Editing an antibody against the exodeoxyribonuclease 7 small subunit

The target was the small subunit of exodeoxyribonuclease 7 from Lentisphaerota. Its site was a highly charged helical surface with adjoining loops, and the binder was an antibody Fv. All structures and binding effects here were model predictions, not experimental findings.

Target sequence: MAEKEMSFEKALERLEAIVNTMENKKLPLDDMIKNYEEGKKLTDFCSKKLTDFEKKIEILVKETDKGPVWSEFKNN

Starting design: VH: EVQLQESGAELMKPGASVKISCKATGYDFTGYFLEWIKQRPGHSLEWIGEINPKNGKTYYNEKVKGKVTFTADASSNTAYMQLSSLTSEDSAVYYCARDQSGLEYWGQGTTLTVSS VL: DIELTQSPATLSVTPGDSVSLSCRASQSVDDFLHWYQQKSHESPRLLIKYASLLESGIPSRFSGSGSGTDFTLSINSVETEDFGVYFCQQVYGTSWTFGGGTKLDIK

The two are predicted to dock like this:
Amino acid sequence: MAEKEMSFEKALERLEAIVNTMENKKLPLDDMIKNYEEGKKLTDFCSKKLTDFEKKIEILVKETDKGPVWSEFKNN
Amino acid sequence: EVQLQESGAELMKPGASVKISCKATGYDFTGYFLEWIKQRPGHSLEWIGEINPKNGKTYYNEKVKGKVTFTADASSNTAYMQLSSLTSEDSAVYYCARDQSGLEYWGQGTTLTVSS
Amino acid sequence: DIELTQSPATLSVTPGDSVSLSCRASQSVDDFLHWYQQKSHESPRLLIKYASLLESGIPSRFSGSGSGTDFTLSINSVETEDFGVYFCQQVYGTSWTFGGGTKLDIK
């Protein structure tokens, strides 16, 4: 399984650690900002993964409905 | 002040095992993942893997599977990396580092020399 | 693994010059790329996180840009303390990787 991107589950584990740190400890402002920065990046990553998953499901549904005669795809 | 203090340099024979420690101070040890990094002389940095000290869960680089074991002891704020079946290719400086939007805090490095 | 190719391998400059260091990934890593500096006999030091975010305490003459596969670390008006080796790191994949490094030398 080479070249796998970070799993959704791993990203959630790291987000949980961030949230627990921010809730359970009094952090210097600089550390709070750093936790927020990582949290935002991971949240955006997870949101993108969900959006990509939704798009893949939409494509599969359309393909199983049998589209018959389609124009040939062009290379981009 | 955040500090990661690694154990001292090691001189080992091929086939032995070694355990390198990384003691954390100045922050909540269980709140952040700890990374282990290898650097052989004249080579780049190599990620060995990481441990979540809160639950002990580990992730290893596939290239070191079976060679390396991570543990963490929350009561002493110390993480450990054990290397087994040492060869000359294991001679390197080994770093621990705290991960939070990049590796912002690093230990001073532990030099491991494996020679017959 | 996601491979990171850094170029050039060595760059010789005079203090006051501005330089750009390249890091190219073998597949998209979005902006999940960090930059580090390592001076002789020292631990690495985080400079830039997530392609473009400057780490606390790092001089503003350092900046990062790029996303996807092509990334650049820029140093505006190099100072004598900036000489050393620079590494990129991707944190997108399940295994993290570093580039081979770029050595910044005094001309």

Residues were numbered sequentially along each chain, not by an antibody scheme. The starting design served as the initial working design.

The first variant combined heavy-chain F33I+D99Y with light-chain D31G+E55Y. Phe33 had rested against target Glu13 and Arg14, while Asp99, Asp31 and Glu55 had formed salt bridges with target Arg14, Lys41 and Lys34, respectively. Benchmarked against the working design, it ranked far lower for predicted binding. No reliable pose emerged, but stripping acids from around these basic residues was a plausible cause.

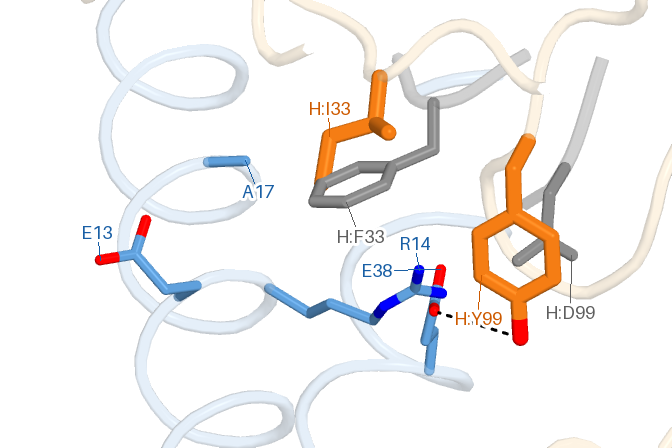
Heavy-chain F33I+D99Y near target Glu13, Arg14 and Glu38, with old side chains gray, new ones orange and target residues blue. The close-ups each come from a single predicted structure, whose polar contacts are dashed; a bond that most other predictions lack is treated as absent in the text.

In light-chain E55D+T94D, Glu55 had paired with target Lys34, and Thr94 had lain against target Lys4, bonding backbone to backbone. This binder was predicted to outperform the working design, and both edits were kept. Asp55 only grazed Lys34, but Asp94 hydrogen-bonded to target Ser7 and nestled against Met6 and Lys10. A short carboxylate probably suited this spot, where a helix began and a lysine lay nearby.

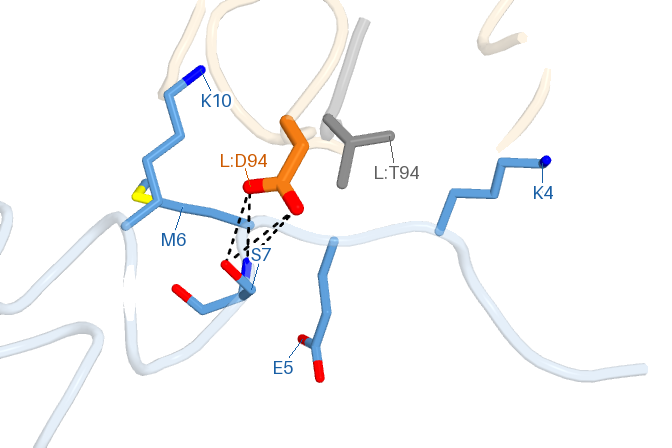
Light-chain T94D beside target Lys4, Met6, Ser7 and Lys10.

Next came heavy-chain E50D+S101I with light-chain D31E. Glu50 had bridged target Lys10 and Arg14, Ser101 had hydrogen-bonded to target Lys34 and Glu38, and Asp31 had paired with target Lys41. The variant's modelled binding fell far below the working design's. Its placement was uncertain, though the shorter Asp50 may have failed to reach its partners.

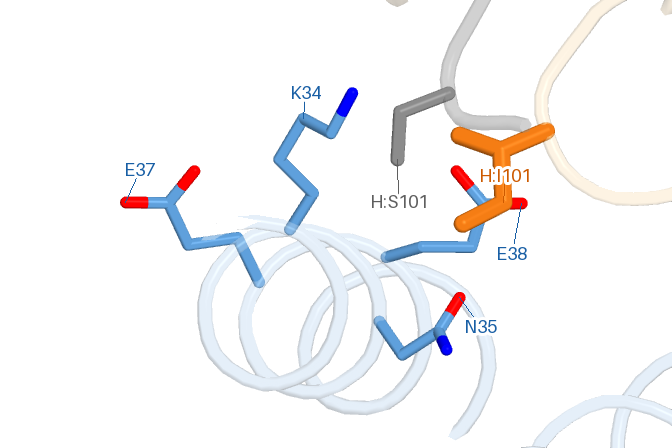
Heavy-chain S101I near target Lys34, Asn35 and Glu38.

Heavy-chain F33Y with light-chain Y50I altered aromatic residues that had leaned on target Glu13 and Arg14, and on target Lys41, respectively. Against the working design, this variant ranked far lower in predicted binding. It had no dependable pose, so a crowded hydroxyl at position 33 and the missing ring at position 50 both remained possible explanations.

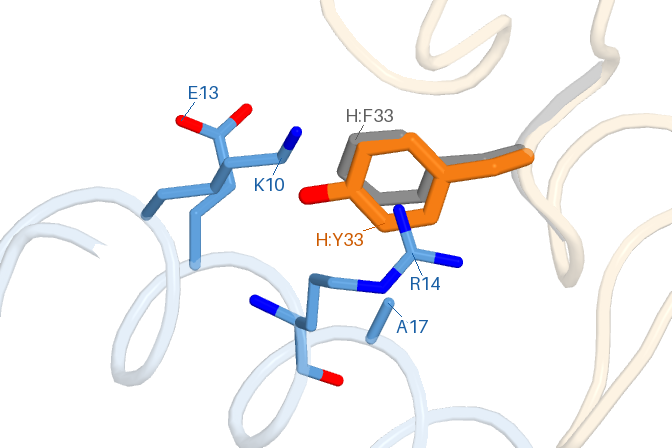
Heavy-chain F33Y, overlaid on the working design's pose, beside target Glu13 and Arg14.

Heavy-chain G102L came with light-chain V91T+G93S. Gly102 had made no stable contact, Val91 had brushed target Met6, and Gly93 had brushed target Glu5 and Met6. The resulting binder outperformed the working design in the predictions, and all three edits were carried forward. The new side chains made little contact, but heavy-chain Gln100 now met target Ile18 and hydrogen-bonded to Asn35. Replacing flexible glycines may have steadied the loops.

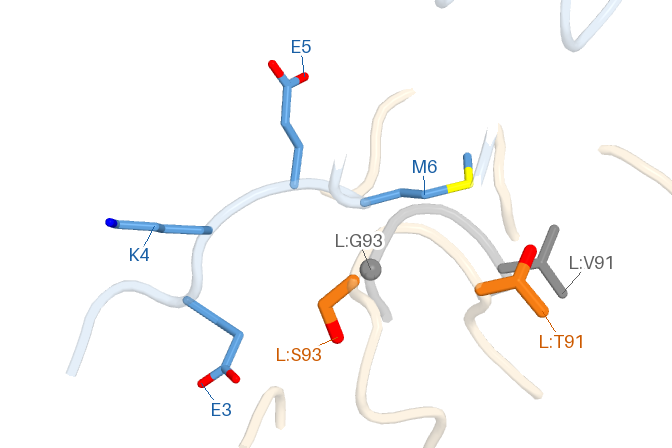
Light-chain G93S+V91T near target Glu3, Lys4, Glu5 and Met6.

Light-chain D31I+Y92S+S93T+D94S changed Asp31, the partner of target Lys41, and the loop along target Glu3 to Lys10. There, Tyr92 had covered Glu5, Ser93 had made glancing contact and Asp94 had bonded to Ser7. Predicted binding was far weaker than for the working design. No convincing pose was found, possibly because so much charge and aromatic surface went at once.

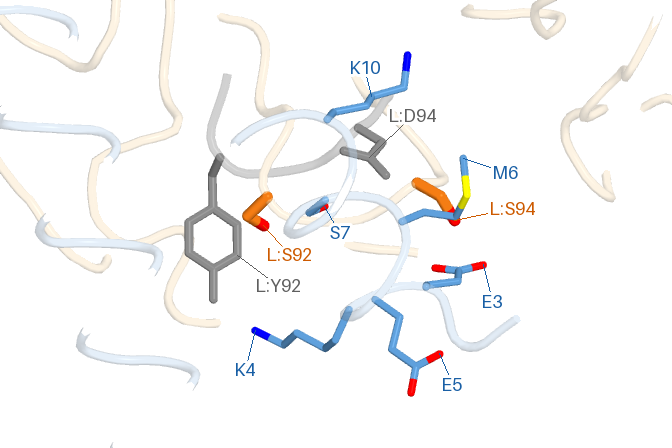
Light-chain D94S+Y92S near target Glu5, Met6, Ser7 and Lys10.

In heavy-chain E35N with light-chain L53I, Glu35 had formed a salt bridge to target Arg14, and Leu53 had skimmed target Glu37. Benchmarked against the working design, the variant ranked about equally for predicted binding and was not adopted. Neither new residue held a contact. Other acids around Arg14, such as heavy-chain Glu50, may have made that bridge dispensable.

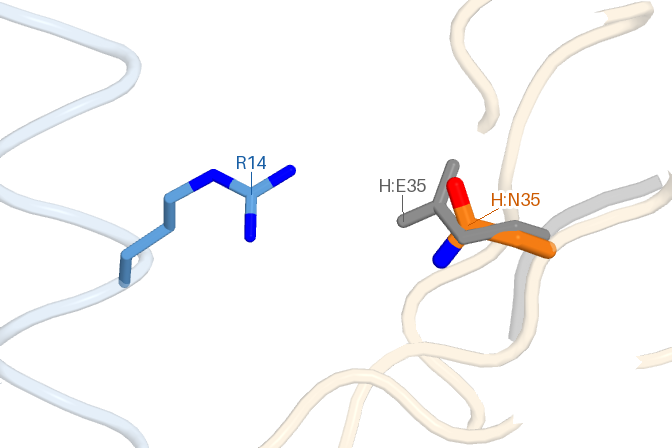
Heavy-chain E35N near target Arg14.

Heavy-chain F33V+E104Y replaced the ring against target Glu13 and Arg14 and the acid paired with target Lys34. This binder was predicted to underperform the working design. Val33 lost contact, and Tyr104 lay against Lys34 without a salt bridge. Either reduced packing or the lost charge could have been responsible.

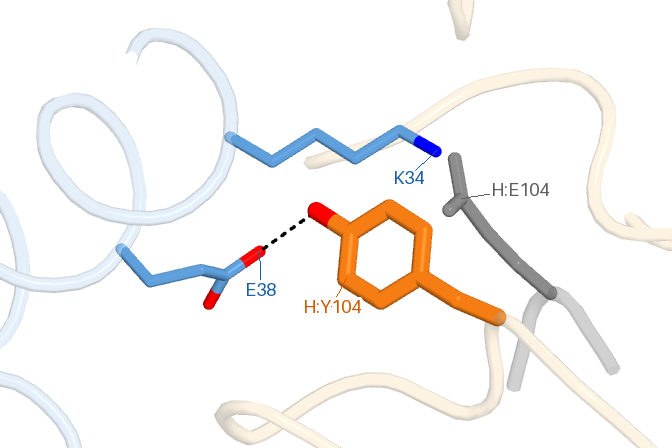
Heavy-chain E104Y beside target Lys34 and Glu38.

Another variant joined heavy-chain Y32N+L102Y to light-chain F32L+D94E. Tyr32 had rested on target Thr21, Leu102 had grazed target Glu38, Phe32 had pressed against target Lys41, and Asp94 had gripped target Ser7. Its computed binding trailed the working design's by a wide margin. Glu94 kept the Ser7 bonds and Tyr102 packed against Glu38, but Asn32 scarcely reached Thr21 and Leu32 left Lys41. The lost rings seemed the likelier cause.

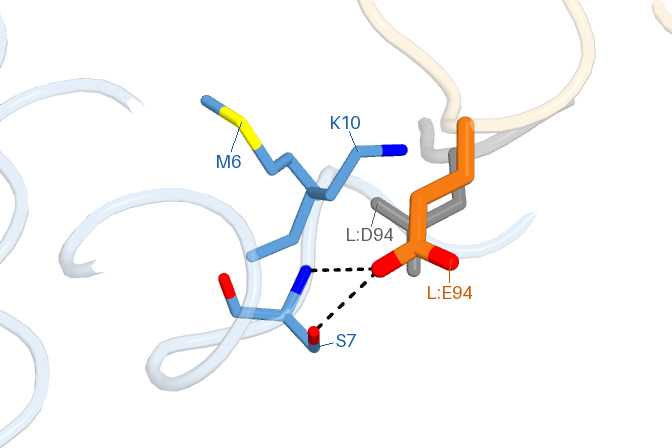
Light-chain D94E beside target Met6, Ser7 and Lys10.

Heavy-chain E104A with light-chain D31E changed the salt-bridge partners of target Lys34 and Lys41, respectively. Compared with the working design, the variant ranked far lower for predicted binding. Ala104 made no contact, while Glu31 kept its bridge, although light-chain Phe32 no longer packed against Lys41. Losing the Lys34 pairing probably hurt, and the longer acid may also have disturbed its neighbors.

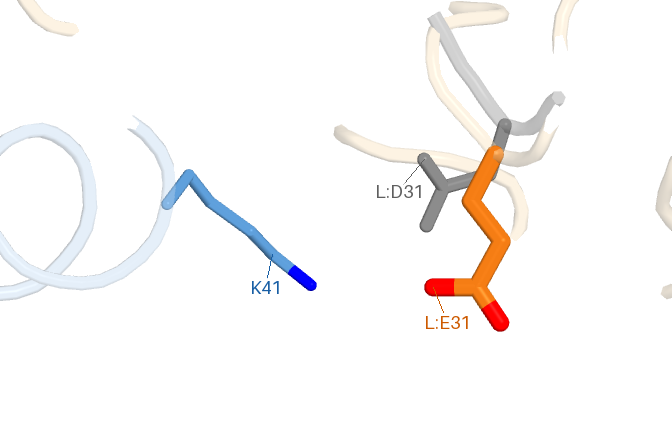
Light-chain D31E beside target Lys41.

Heavy-chain K54D was combined with light-chain S56T+Y92Q+S93F. Lys54 had brushed target Asn20, Ser56 had hydrogen-bonded to target Lys34, Tyr92 had engaged target Glu5 and Met6, and Ser93 had skimmed the same loop. The binder was predicted to underperform the working design severely. Asp54 made no contact, Thr56 kept its bond, Gln92 bonded to Glu5, and Phe93 covered Glu3 to Glu5. Light-chain Gln27 lost its hold on the target's N-terminus, suggesting that shifting the aromatic bulk disturbed the fit.

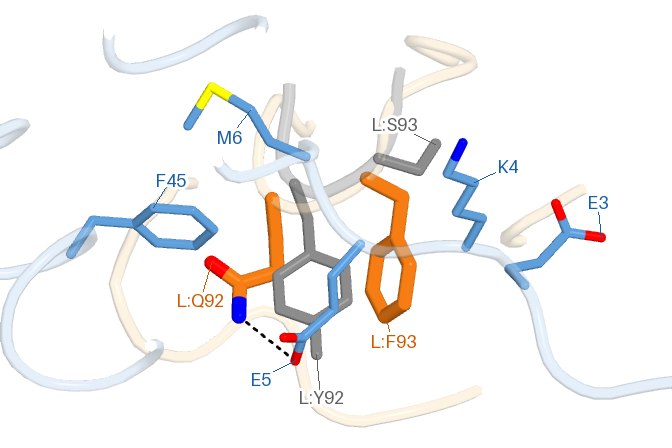
Light-chain S93F+Y92Q near target Glu3, Lys4, Glu5 and Met6.

Heavy-chain D28T+D99S+S101I came with light-chain Y50F. Asp28 had touched target Lys25, Asp99 had paired with target Arg14, Ser101 had grazed target Lys34 and Glu38, and Tyr50 had lain against Glu38 and Lys41, hydrogen-bonding to the former. The variant's predicted binding surpassed the working design's, and all four edits were retained.

Thr28 bonded to target Asn24, Ser99 gave up the salt bridge, and Phe50 kept its packing without the hydroxyl. Ile101 reached target Glu38 and Leu42, and heavy-chain Arg98 gained a salt bridge to target Asp31. Added nonpolar contact may have helped, though no edit was isolated. Ile101's presence here also suggested that the earlier loss with S101I owed more to the accompanying edits.

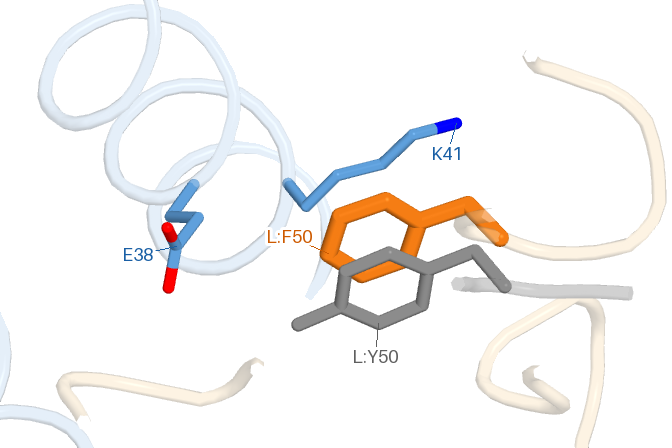
Light-chain Y50F beside target Glu38 and Lys41.

Heavy-chain I101S with light-chain F50Y+D94T restored starting residues. Ile101 had contacted target Glu38 and Leu42, Phe50 target Glu38 and Lys41, and Asp94 target Met6, Ser7 and Lys10. Benchmarked against the working design, this variant ranked far lower for predicted binding. Tyr50 regained its bond to Glu38, but Ser101 missed Leu42 and Thr94 lacked the Ser7 bonds, losses that probably outweighed that gain.

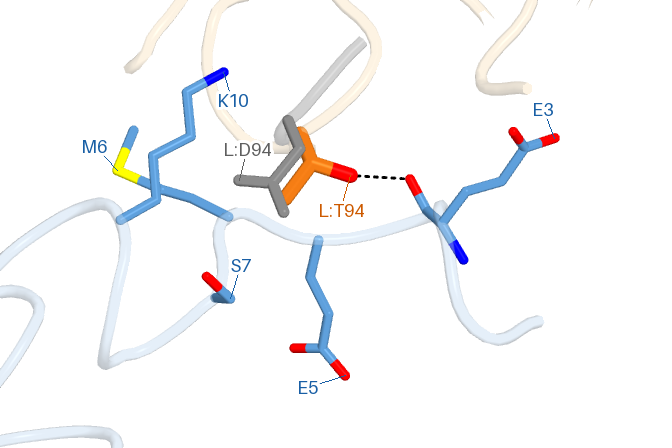
Light-chain D94T near target Met6, Ser7 and Lys10.

Heavy-chain G31N+I101S with light-chain F50Y+D94T repeated those reversions and changed Gly31, whose backbone had bonded to target Thr21. This binder also fell far short of the working design in the predictions. Asn31 kept the bond and added packing, but the Leu42 and Ser7 contacts were again missing, now along with those to target Asn24 and Asp31. The asparagine apparently could not compensate.

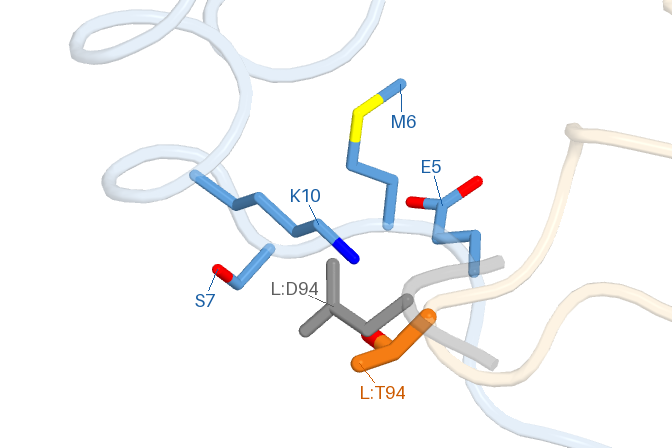
Light-chain D94T beside target Glu5, Met6, Ser7 and Lys10.

In heavy-chain G31L+Y32R+L102Y, Gly31 and Tyr32 had met target Thr21, Tyr32 had also bonded to target Asn35, and Leu102 had rested on target Glu38. The variant's modelled binding was weaker than the working design's. Leu31 contacted target Asn20 instead of Thr21, and Tyr102 bonded to Glu38. Arg32 formed a salt bridge with Glu38 but sat near target Lys34. That repulsion and the lost contacts with Thr21, Asn24 and Asp31 may have outweighed the new bonds.

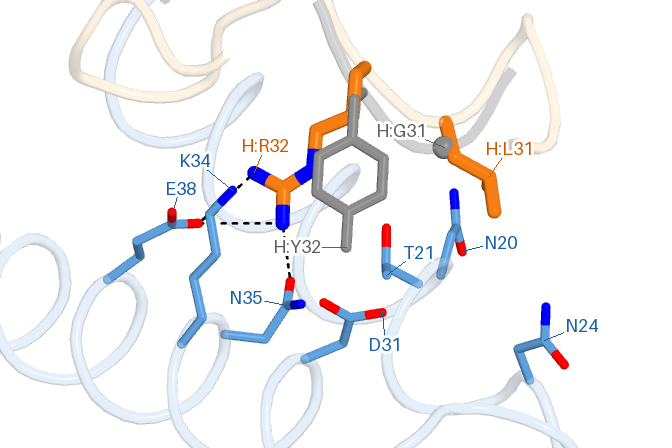
Heavy-chain Y32R+G31L near target Asn20, Thr21, Lys34, Asn35 and Glu38.

The best design overall carried heavy-chain D28T+D99S+S101I+G102L and light-chain Y50F+E55D+V91T+G93S+T94D. It ranked far above the starting design for predicted binding, with moderate confidence in its modelled interface.

Final design: VH: EVQLQESGAELMKPGASVKISCKATGYTFTGYFLEWIKQRPGHSLEWIGEINPKNGKTYYNEKVKGKVTFTADASSNTAYMQLSSLTSEDSAVYYCARSQILLEYWGQGTTLTVSS VL: DIELTQSPATLSVTPGDSVSLSCRASQSVDDFLHWYQQKSHESPRLLIKFASLLDSGIPSRFSGSGSGTDFTLSINSVETEDFGVYFCQQTYSDSWTFGGGTKLDIK

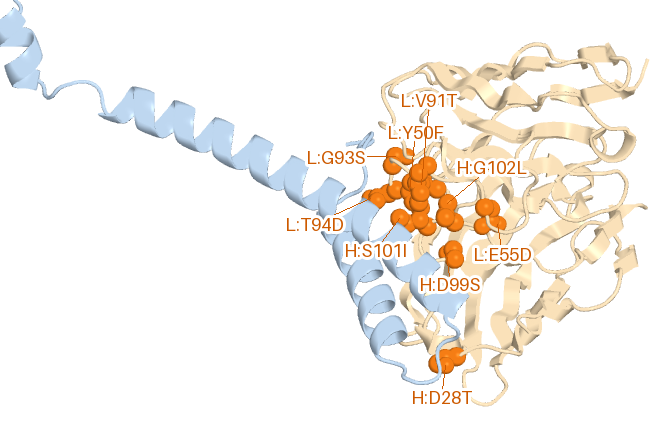
The final complex, with the target pale blue, the binder pale orange and side chains that differed from the start as orange spheres.

The predictions favored well-placed acids facing the target's basic residues: heavy-chain Glu50 at Lys10 and Arg14, heavy-chain Glu104 at Lys34, light-chain Asp31 at Lys41, and light-chain Asp94 at Ser7 and Lys10. They also favored rings at heavy-chain positions 32 and 33 and light-chain positions 32, 50 and 92, which lay against target Thr21 and the long side chains of Glu5, Glu13, Arg14 and Lys41. Aliphatic residues at heavy-chain positions 101 and 102 suited the patch around target Glu38 and Leu42.

The changes to avoid appeared to be shrinking those rings, adding a hydroxyl to heavy-chain Phe33, neutralizing or resizing the key acids, and placing positive charge beside target Lys34. The acids at heavy-chain positions 35 and 99 seemed individually expendable. Because every variant combined edits, these preferences remained inferences about each position.